Biochemist: The target is a KilA N-terminal/APSES-type HTH DNA-binding domain-containing protein from Cyanobacteriota, possibly just one domain of it: MDLDIPLHLILAAMSDEGGMFKKTSAADFCARWTLDKKGVAIDQRGYREASKALLSELTGYQTTSTNIWLSDRERTPELVEKYLTLVDLVWMAEKLKEKAVDDSAKDM

The starting antibody Fv, numbered sequentially along each chain, is: VH: EVQLEESGPELVKPGASVKISCKASGYTFTDYDINWLRQKPGQGLEWIGWVYRGNTSINEKFKDKATLTADTSSSIVYMHLSSLTSDDNAVYFCTRGESIRAFDYWGEGTLLTVSS VL: DILMTQTPLSLPVSLGDQASISCRSSQSLFLVKDIYLLEWYLQKPGQSPTLLIYKATSRASGVPDRFSGSGSGTDFTLKISRVEAEDLGVYYCFQSVDPPYTFGAGTKLEVK

Predicted structure:
């Protein structure tokens, strides 16, 4: 984990919910990240397989479990959703840092 | 003017192999997948597999029966069916599709008859 | 594998009647947000199937508005508001959310 995540971004994400993060579903998580991490868009063949693999790599569960999470949020363990929510925050923070660096380069 | 041209009807002996073709025209071949489906006489439809940009996926039920290949330069997809029996009697369709836009264009079907 | 159960298997109608066909899946067909990968196809006698509905509710190009799809989760319905002779044939539901992709057994729409 990159410990250089801006505290400012973490505090902004927490403040609107009274210090609680809005939990992501596995399906919503993959909709945000499978293209970036696996190169497969949601409307391409192989999206489900790529999404199952991404979740398996992150959580250590087999693709039979990650397939269930993608199809049925109620059968997704709460701990998995909390974990994915933290990964989501970290990856969003990394993208915001990349945008800030790119905007600074453009200003030069 | 999207068209999928399948090869013509096949009459074969048990134990033989056959290679069915699907020629795509009227669109950019590599932008869409091509799927193969089977329909036995008087029965419903079964998905066999897809080909997309050099990748394939095969329904486990057909892994020892069917092999899918493509020639991108000619925009032709092939399905090779091996060790044919009367259980393989069917019409075989090719279709164009994307994961959320479904099978929007279909070939006319290839009738395969395995006779004793 | 996702099992797709269609009811009824045979649906006799008089022309001009409303028709309703049910499709139930053994697992949710949910992809993301409000998108379900459920499709309806019509196969007329001696012809290839044609796409009617995709994403559970979206009509394909050229499909009359008397066809409508609805449903979510595991329960989906195709409705035909006024059946015409050209609508006769076998209707199939289909899921493409998780391989192997699977069809229902079909519903034959026929004249009483």

Structural biologist: Every structure and outcome here comes from a model's prediction rather than an experiment.

Biochemist: VL Leu31, in CDR-L1, rests against target Ile42 and Tyr47. Should VL L31I bind worse than the starting design?

Structural biologist: Yes, it is predicted to be worse, with no reliable binding pose. Isoleucine is just as hydrophobic but branches nearer the backbone, so shape may matter here.

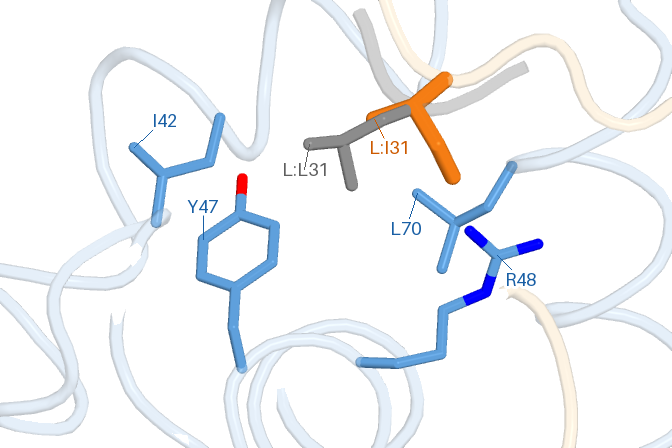
VL L31I overlaid on the earlier pose near target Ile42, Tyr47, Arg48 and Leu70, with the old side chain gray, the new one orange and target residues blue. Here and below, any dashes link polar atoms that lie close in one sampled model; the text counts only contacts that most of the models share.

Biochemist: VH Asp33 forms a salt bridge with target Arg45, which VH Phe103 and VL Tyr101 only graze. Is VH D33H/F103V with VL Y101L likely to gain or lose affinity?

Structural biologist: Likely to lose it; the model cannot place this variant confidently. Removing the charge that pairs with Arg45 is a plausible cause, though the other substitutions may contribute.

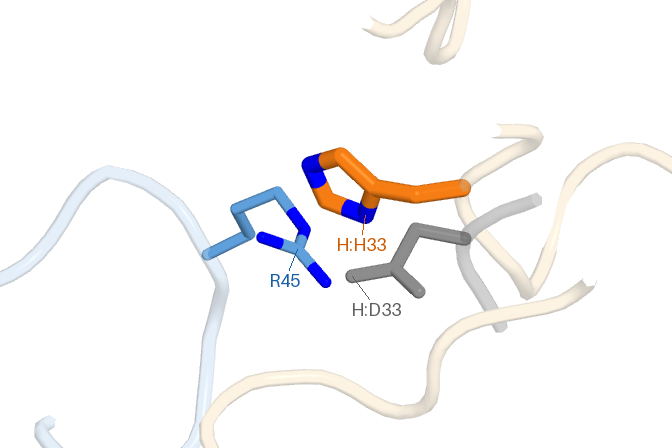
VH D33H beside target Arg45.

Biochemist: Would VH D33E/G97A/S99G make the binder better? Besides Asp33, it changes Gly97, which brushes target Arg45, and Ser99, which hydrogen-bonds to the target backbone at Ile42, Asp43 and Gln44.

Structural biologist: Probably not; it looks worse, and its pose is uncertain. Glutamate keeps the charge but may be too long, although I cannot separate that from the CDR-H3 changes.

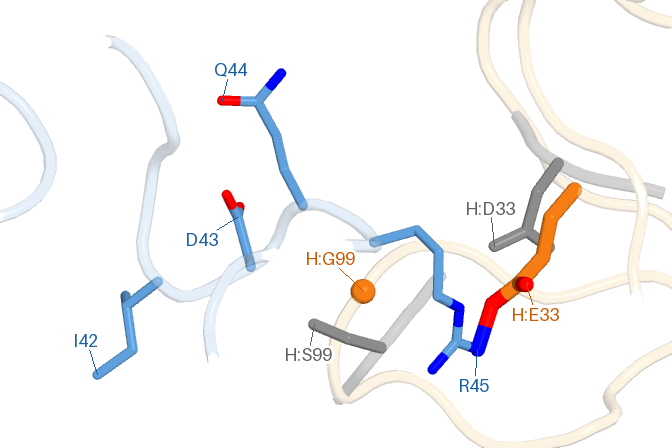
VH S99G and D33E with target Ile42, Asp43, Gln44 and Arg45.

Biochemist: If the binder carried VL Y101Q alone, replacing that CDR-L3 tyrosine at the edge of target Arg45, would binding get stronger?

Structural biologist: No, it is expected to weaken, with no dependable pose. So light a contact hardly explains that; perhaps the ring supports the surrounding loops.

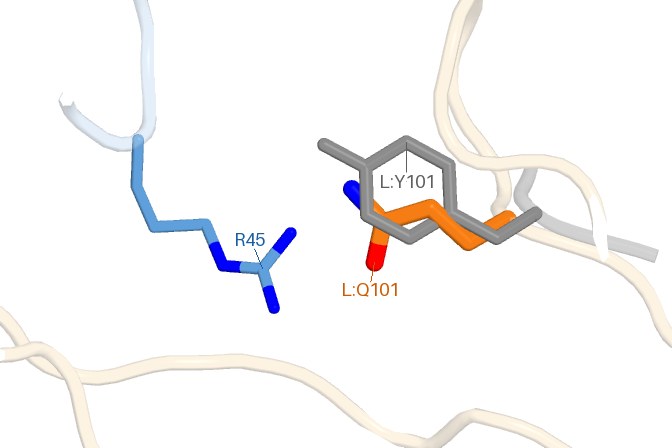
VL Y101Q near target Arg45.

Biochemist: Is binding gained or reduced with VH G97N and VL V32I/Y101P? VL Val32 sits against target Ile42, while the other two residues skim Arg45.

Structural biologist: Reduced, by prediction, and no clear pose emerges. Replacing a glycine or introducing a proline could distort a loop, but no single cause is isolated.

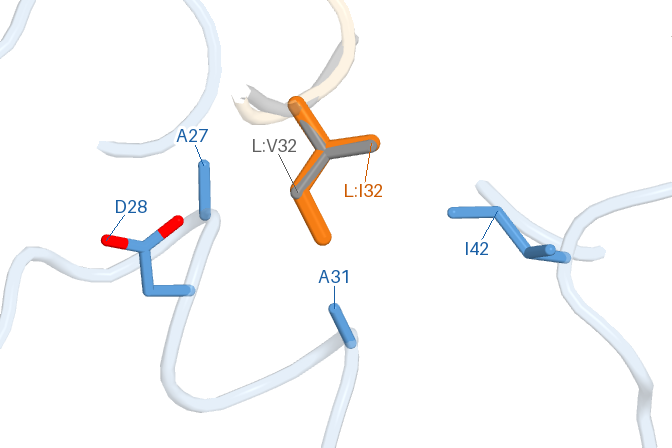
VL V32I overlaid on the earlier pose near target Ala27, Asp28, Ala31 and Ile42.

Biochemist: Quick check on VL S96N, where the CDR-L3 serine scarcely reaches target Arg45: gain, loss, or wash?

Structural biologist: A predicted gain, making this the running best. VL Asn96 hydrogen-bonds to Arg45, probably because its longer side chain brings an oxygen within reach of the guanidinium.

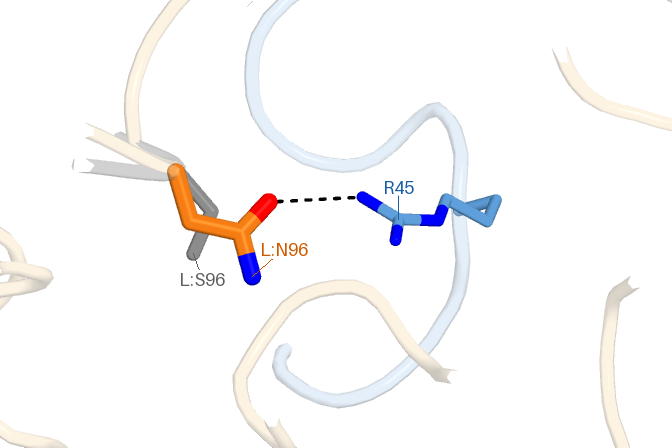
VL S96N with target Arg45.

Biochemist: Should VH E98T with VL L31F/V32Y bind worse than the running best? VH Glu98 grazes target Arg45, VL Leu31 contacts Ile42 and Tyr47, and VL Val32 contacts Ile42.

Structural biologist: No, it should bind better, and all three carry forward. VL Phe31 keeps both partners, VL Tyr32 also reaches target Ala31, and VH Thr98 makes no stable contact. Some neighbouring contacts go, but VL Asp98 gains a salt bridge to target Arg48. The rings may cover this hydrophobic patch more fully, and removing the glutamate may ease repulsion from target Asp43, which it lies near in the starting design.

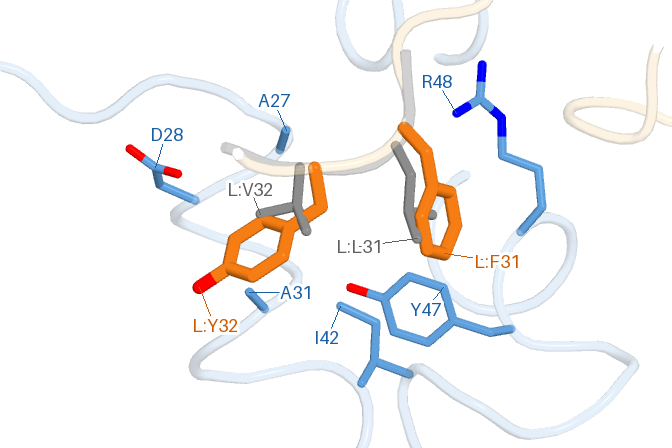
VL L31F/V32Y among target Ala27, Asp28, Ala31, Ile42, Tyr47 and Arg48.

Biochemist: Is VL S28D/F31S/D98N likely to gain or lose affinity? Ser28 hydrogen-bonds to target Ser71, Phe31 covers Ile42 and Tyr47, and Asp98 pairs with Arg48 and Lys52 while hydrogen-bonding to Asn67.

Structural biologist: Likely to lose a great deal, with no trustworthy pose. Giving up both an aromatic contact and the charge behind those salt bridges could explain it.

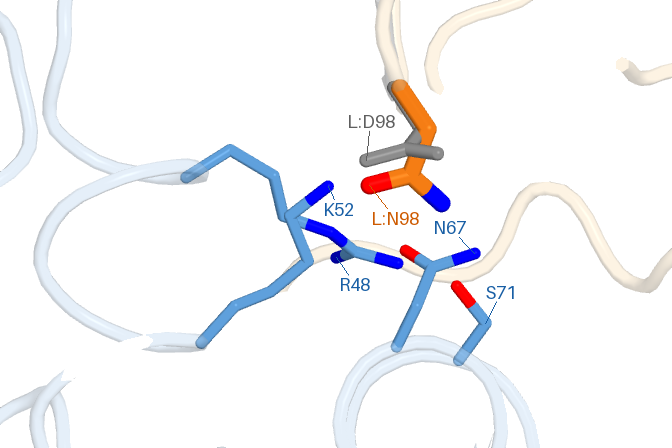
VL D98N overlaid on the earlier pose near target Arg48, Lys52, Asn67 and Ser71.

Biochemist: Would VH Y52F/S99N improve things? Tyr52, in CDR-H2, lies against target Arg45, and Ser99 now only brushes Asp43.

Structural biologist: Probably, yes, and it becomes the running best. VH Phe52 contacts target Gln44 as well as Arg45, while VH Asn99 hydrogen-bonds to the backbone of Ile42 and Gln44. VH Trp50 also picks up target Gly46. A closer fit around this target loop may be responsible, through either substitution.

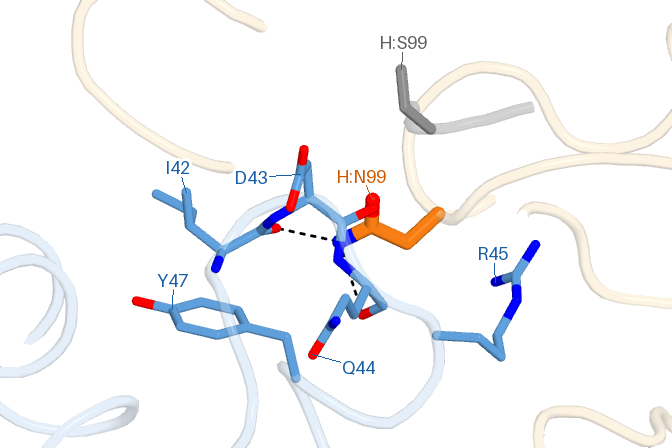
VH S99N with target Ile42, Asp43, Gln44, Arg45 and Tyr47, the old binder overlaid on the new pose.

Biochemist: VH Trp50 lies on target Arg45 and Gly46, VL Val97 skims Arg48 and Ser71, and VL Pro99 contacts Glu49. Would VH W50E with VL V97E/P99N strengthen binding?

Structural biologist: No, it is predicted to weaken greatly, even though VH Glu50 forms a salt bridge with Arg45 and VL Glu97 with Arg48. VL Asn99 has no lasting contact, and VL Asp98 loses Arg48 and sits near the like-charged Glu49. The new charge pairs apparently cannot repay the lost packing and added repulsion.

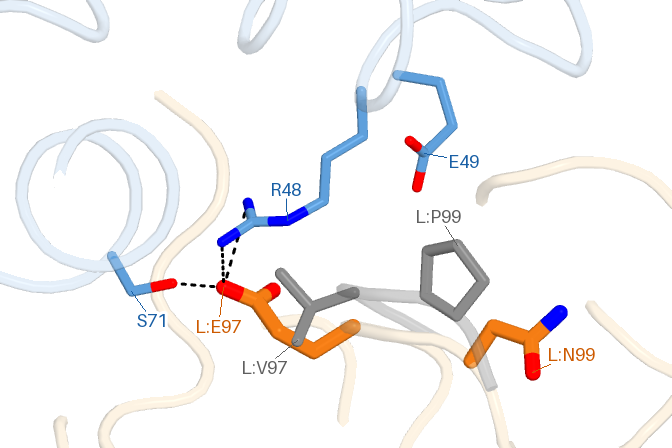
VL V97E/P99N with target Arg48, Glu49 and Ser71.

Biochemist: Is binding gained or reduced with VL Y32F/P99T/Y101K? Tyr32 contacts target Ala31 and Ile42, Pro99 contacts Glu49, and Tyr101 now hydrogen-bonds to Arg45.

Structural biologist: Sharply reduced in the prediction, leaving no convincing pose. A lysine beside Arg45 could repel it, though the other substitutions may share the blame.

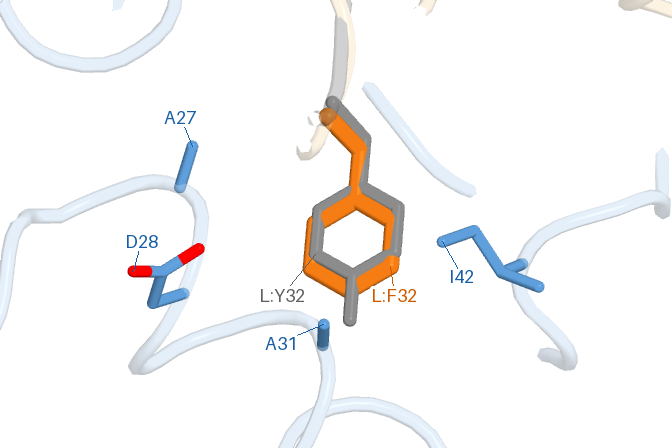
VL Y32F near target Ala27, Asp28, Ala31 and Ile42.

Biochemist: VH Thr98 now has a backbone hydrogen bond to target Arg45, and VL Tyr32 still covers Ala31 and Ile42. VH T98E with VL Y32T: gain, loss, or wash?

Structural biologist: A computed loss. The backbone bond survives, but VL Thr32 reaches only Ile42, and VH Trp50 loses target Gly46. The smaller side chain probably covers too little, and the restored negative charge may also cost something.

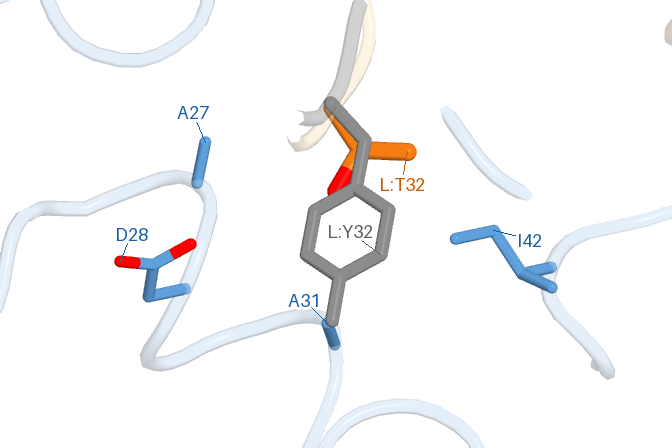
VL Y32T with target Ala27, Asp28, Ala31 and Ile42.

Biochemist: Should VH D33W alone, replacing the CDR-H1 aspartate paired with target Arg45, bind worse than the running best?

Structural biologist: Yes, it is predicted to be far worse, without a settled pose. Tryptophan removes the charge and adds bulk. Together with the histidine and glutamate variants, this suggests the site wants a short acid.

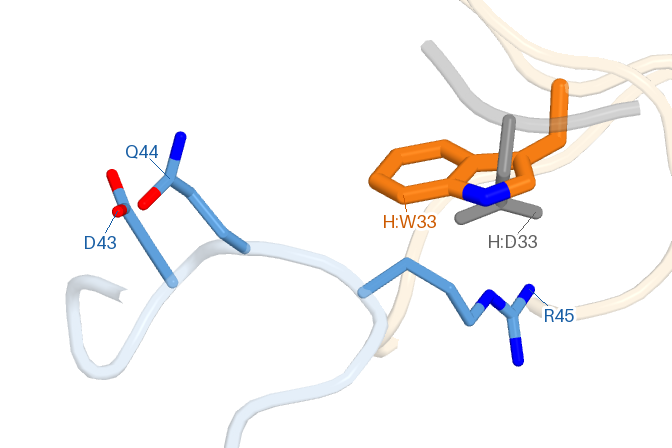
VH D33W near target Asp43, Gln44 and Arg45.

Biochemist: Is VH N99G with VL F30L/P99V likely to gain or lose affinity? VH Asn99 bonds to the target backbone at Ile42 and Gln44, VL Phe30 contacts Ser71, and VL Pro99 contacts Glu49.

Structural biologist: Likely to gain, giving a new running best. VH Gly99 hardly contacts the target, and VL Asp98 loses its Arg48 salt bridge. However, VL Leu30 adds a backbone hydrogen bond to Arg48, VL Val99 keeps Glu49, and VH Trp50 and Ser57 both hydrogen-bond to Glu49. The interface may settle differently, and the earlier loss involving VH Gly99 may reflect its accompanying substitutions.

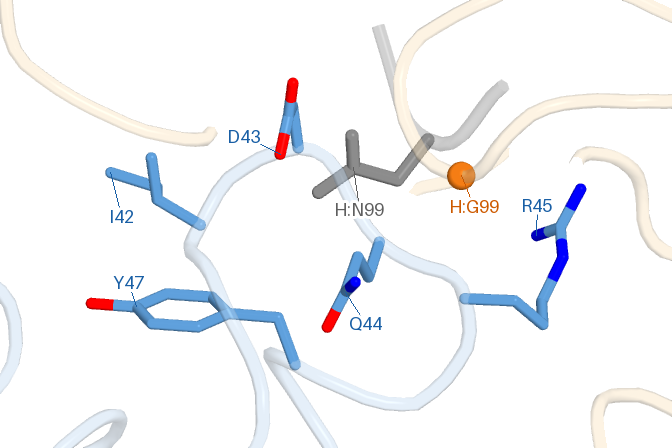
VH N99G with target Ile42, Asp43, Gln44, Arg45 and Tyr47.

Biochemist: VL Phe31 covers target Ile42 and Tyr47, and its backbone hydrogen-bonds to Arg48. Would VL F31P make the binder better?

Structural biologist: Probably not; it looks far worse. VL Pro31 only grazes target Ala27, Arg48 and Leu70, and VL Leu30 loses its hold on Arg48 and Ser71. Proline lacks both the aromatic ring and a backbone NH, and probably reshapes CDR-L1. New backbone bonds from CDR-H3 apparently do not compensate.

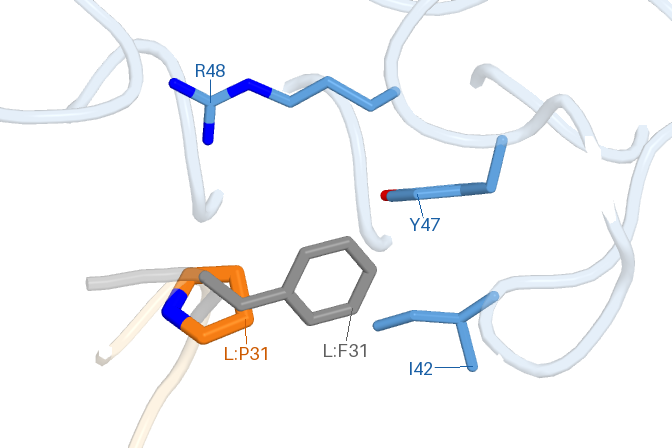
VL F31P with target Ile42, Tyr47 and Arg48.

Biochemist: Which design is best overall?

Structural biologist: The one carrying VH Y52F/E98T/S99G and VL F30L/L31F/V32Y/S96N/P99V. It is predicted to bind far better than the start, with a confidently modelled interface: VH: EVQLEESGPELVKPGASVKISCKASGYTFTDYDINWLRQKPGQGLEWIGWVFRGNTSINEKFKDKATLTADTSSSIVYMHLSSLTSDDNAVYFCTRGTGIRAFDYWGEGTLLTVSS VL: DILMTQTPLSLPVSLGDQASISCRSSQSLLFYKDIYLLEWYLQKPGQSPTLLIYKATSRASGVPDRFSGSGSGTDFTLKISRVEAEDLGVYYCFQNVDVPYTFGAGTKLEVK

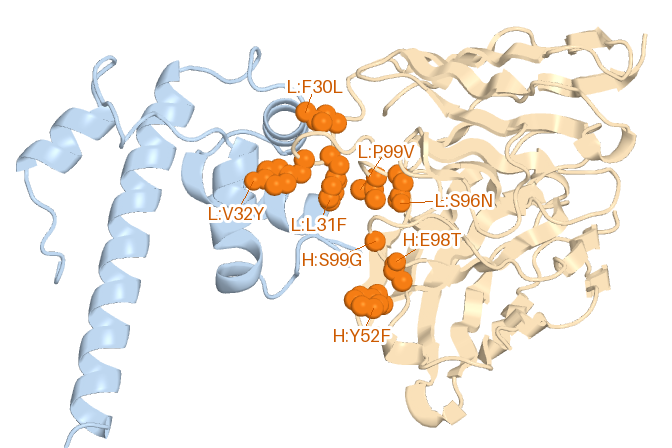
The final complex, with the target pale blue, the binder pale orange and side chains that differ from the start as orange spheres.

Biochemist: What does this target want from a binder?

Structural biologist: The predictions favor surrounding target Arg45 with a short acid at VH 33, aromatics at VH 50 and 52, and hydrogen bonds from VL Asn96 and Tyr101. They favor rings over target Ile42: VL Phe31, which also contacts Tyr47, and VL Tyr32, which in the final design hydrogen-bonds to Asp28. VL Asp98 pairs with target Lys52 and bonds to Asn67, the CDR-L1 backbone holds Arg48 and Ser71, and VH Trp50, VH Ser57 and VL Val99 meet Glu49.

They argue against replacing VH Asp33 or VL Tyr101, and against isoleucine, serine or proline at VL 31. Less firmly, since the substitutions come in groups, they disfavor an acid at VH 98 and trading packed hydrophobic side chains for extra salt bridges.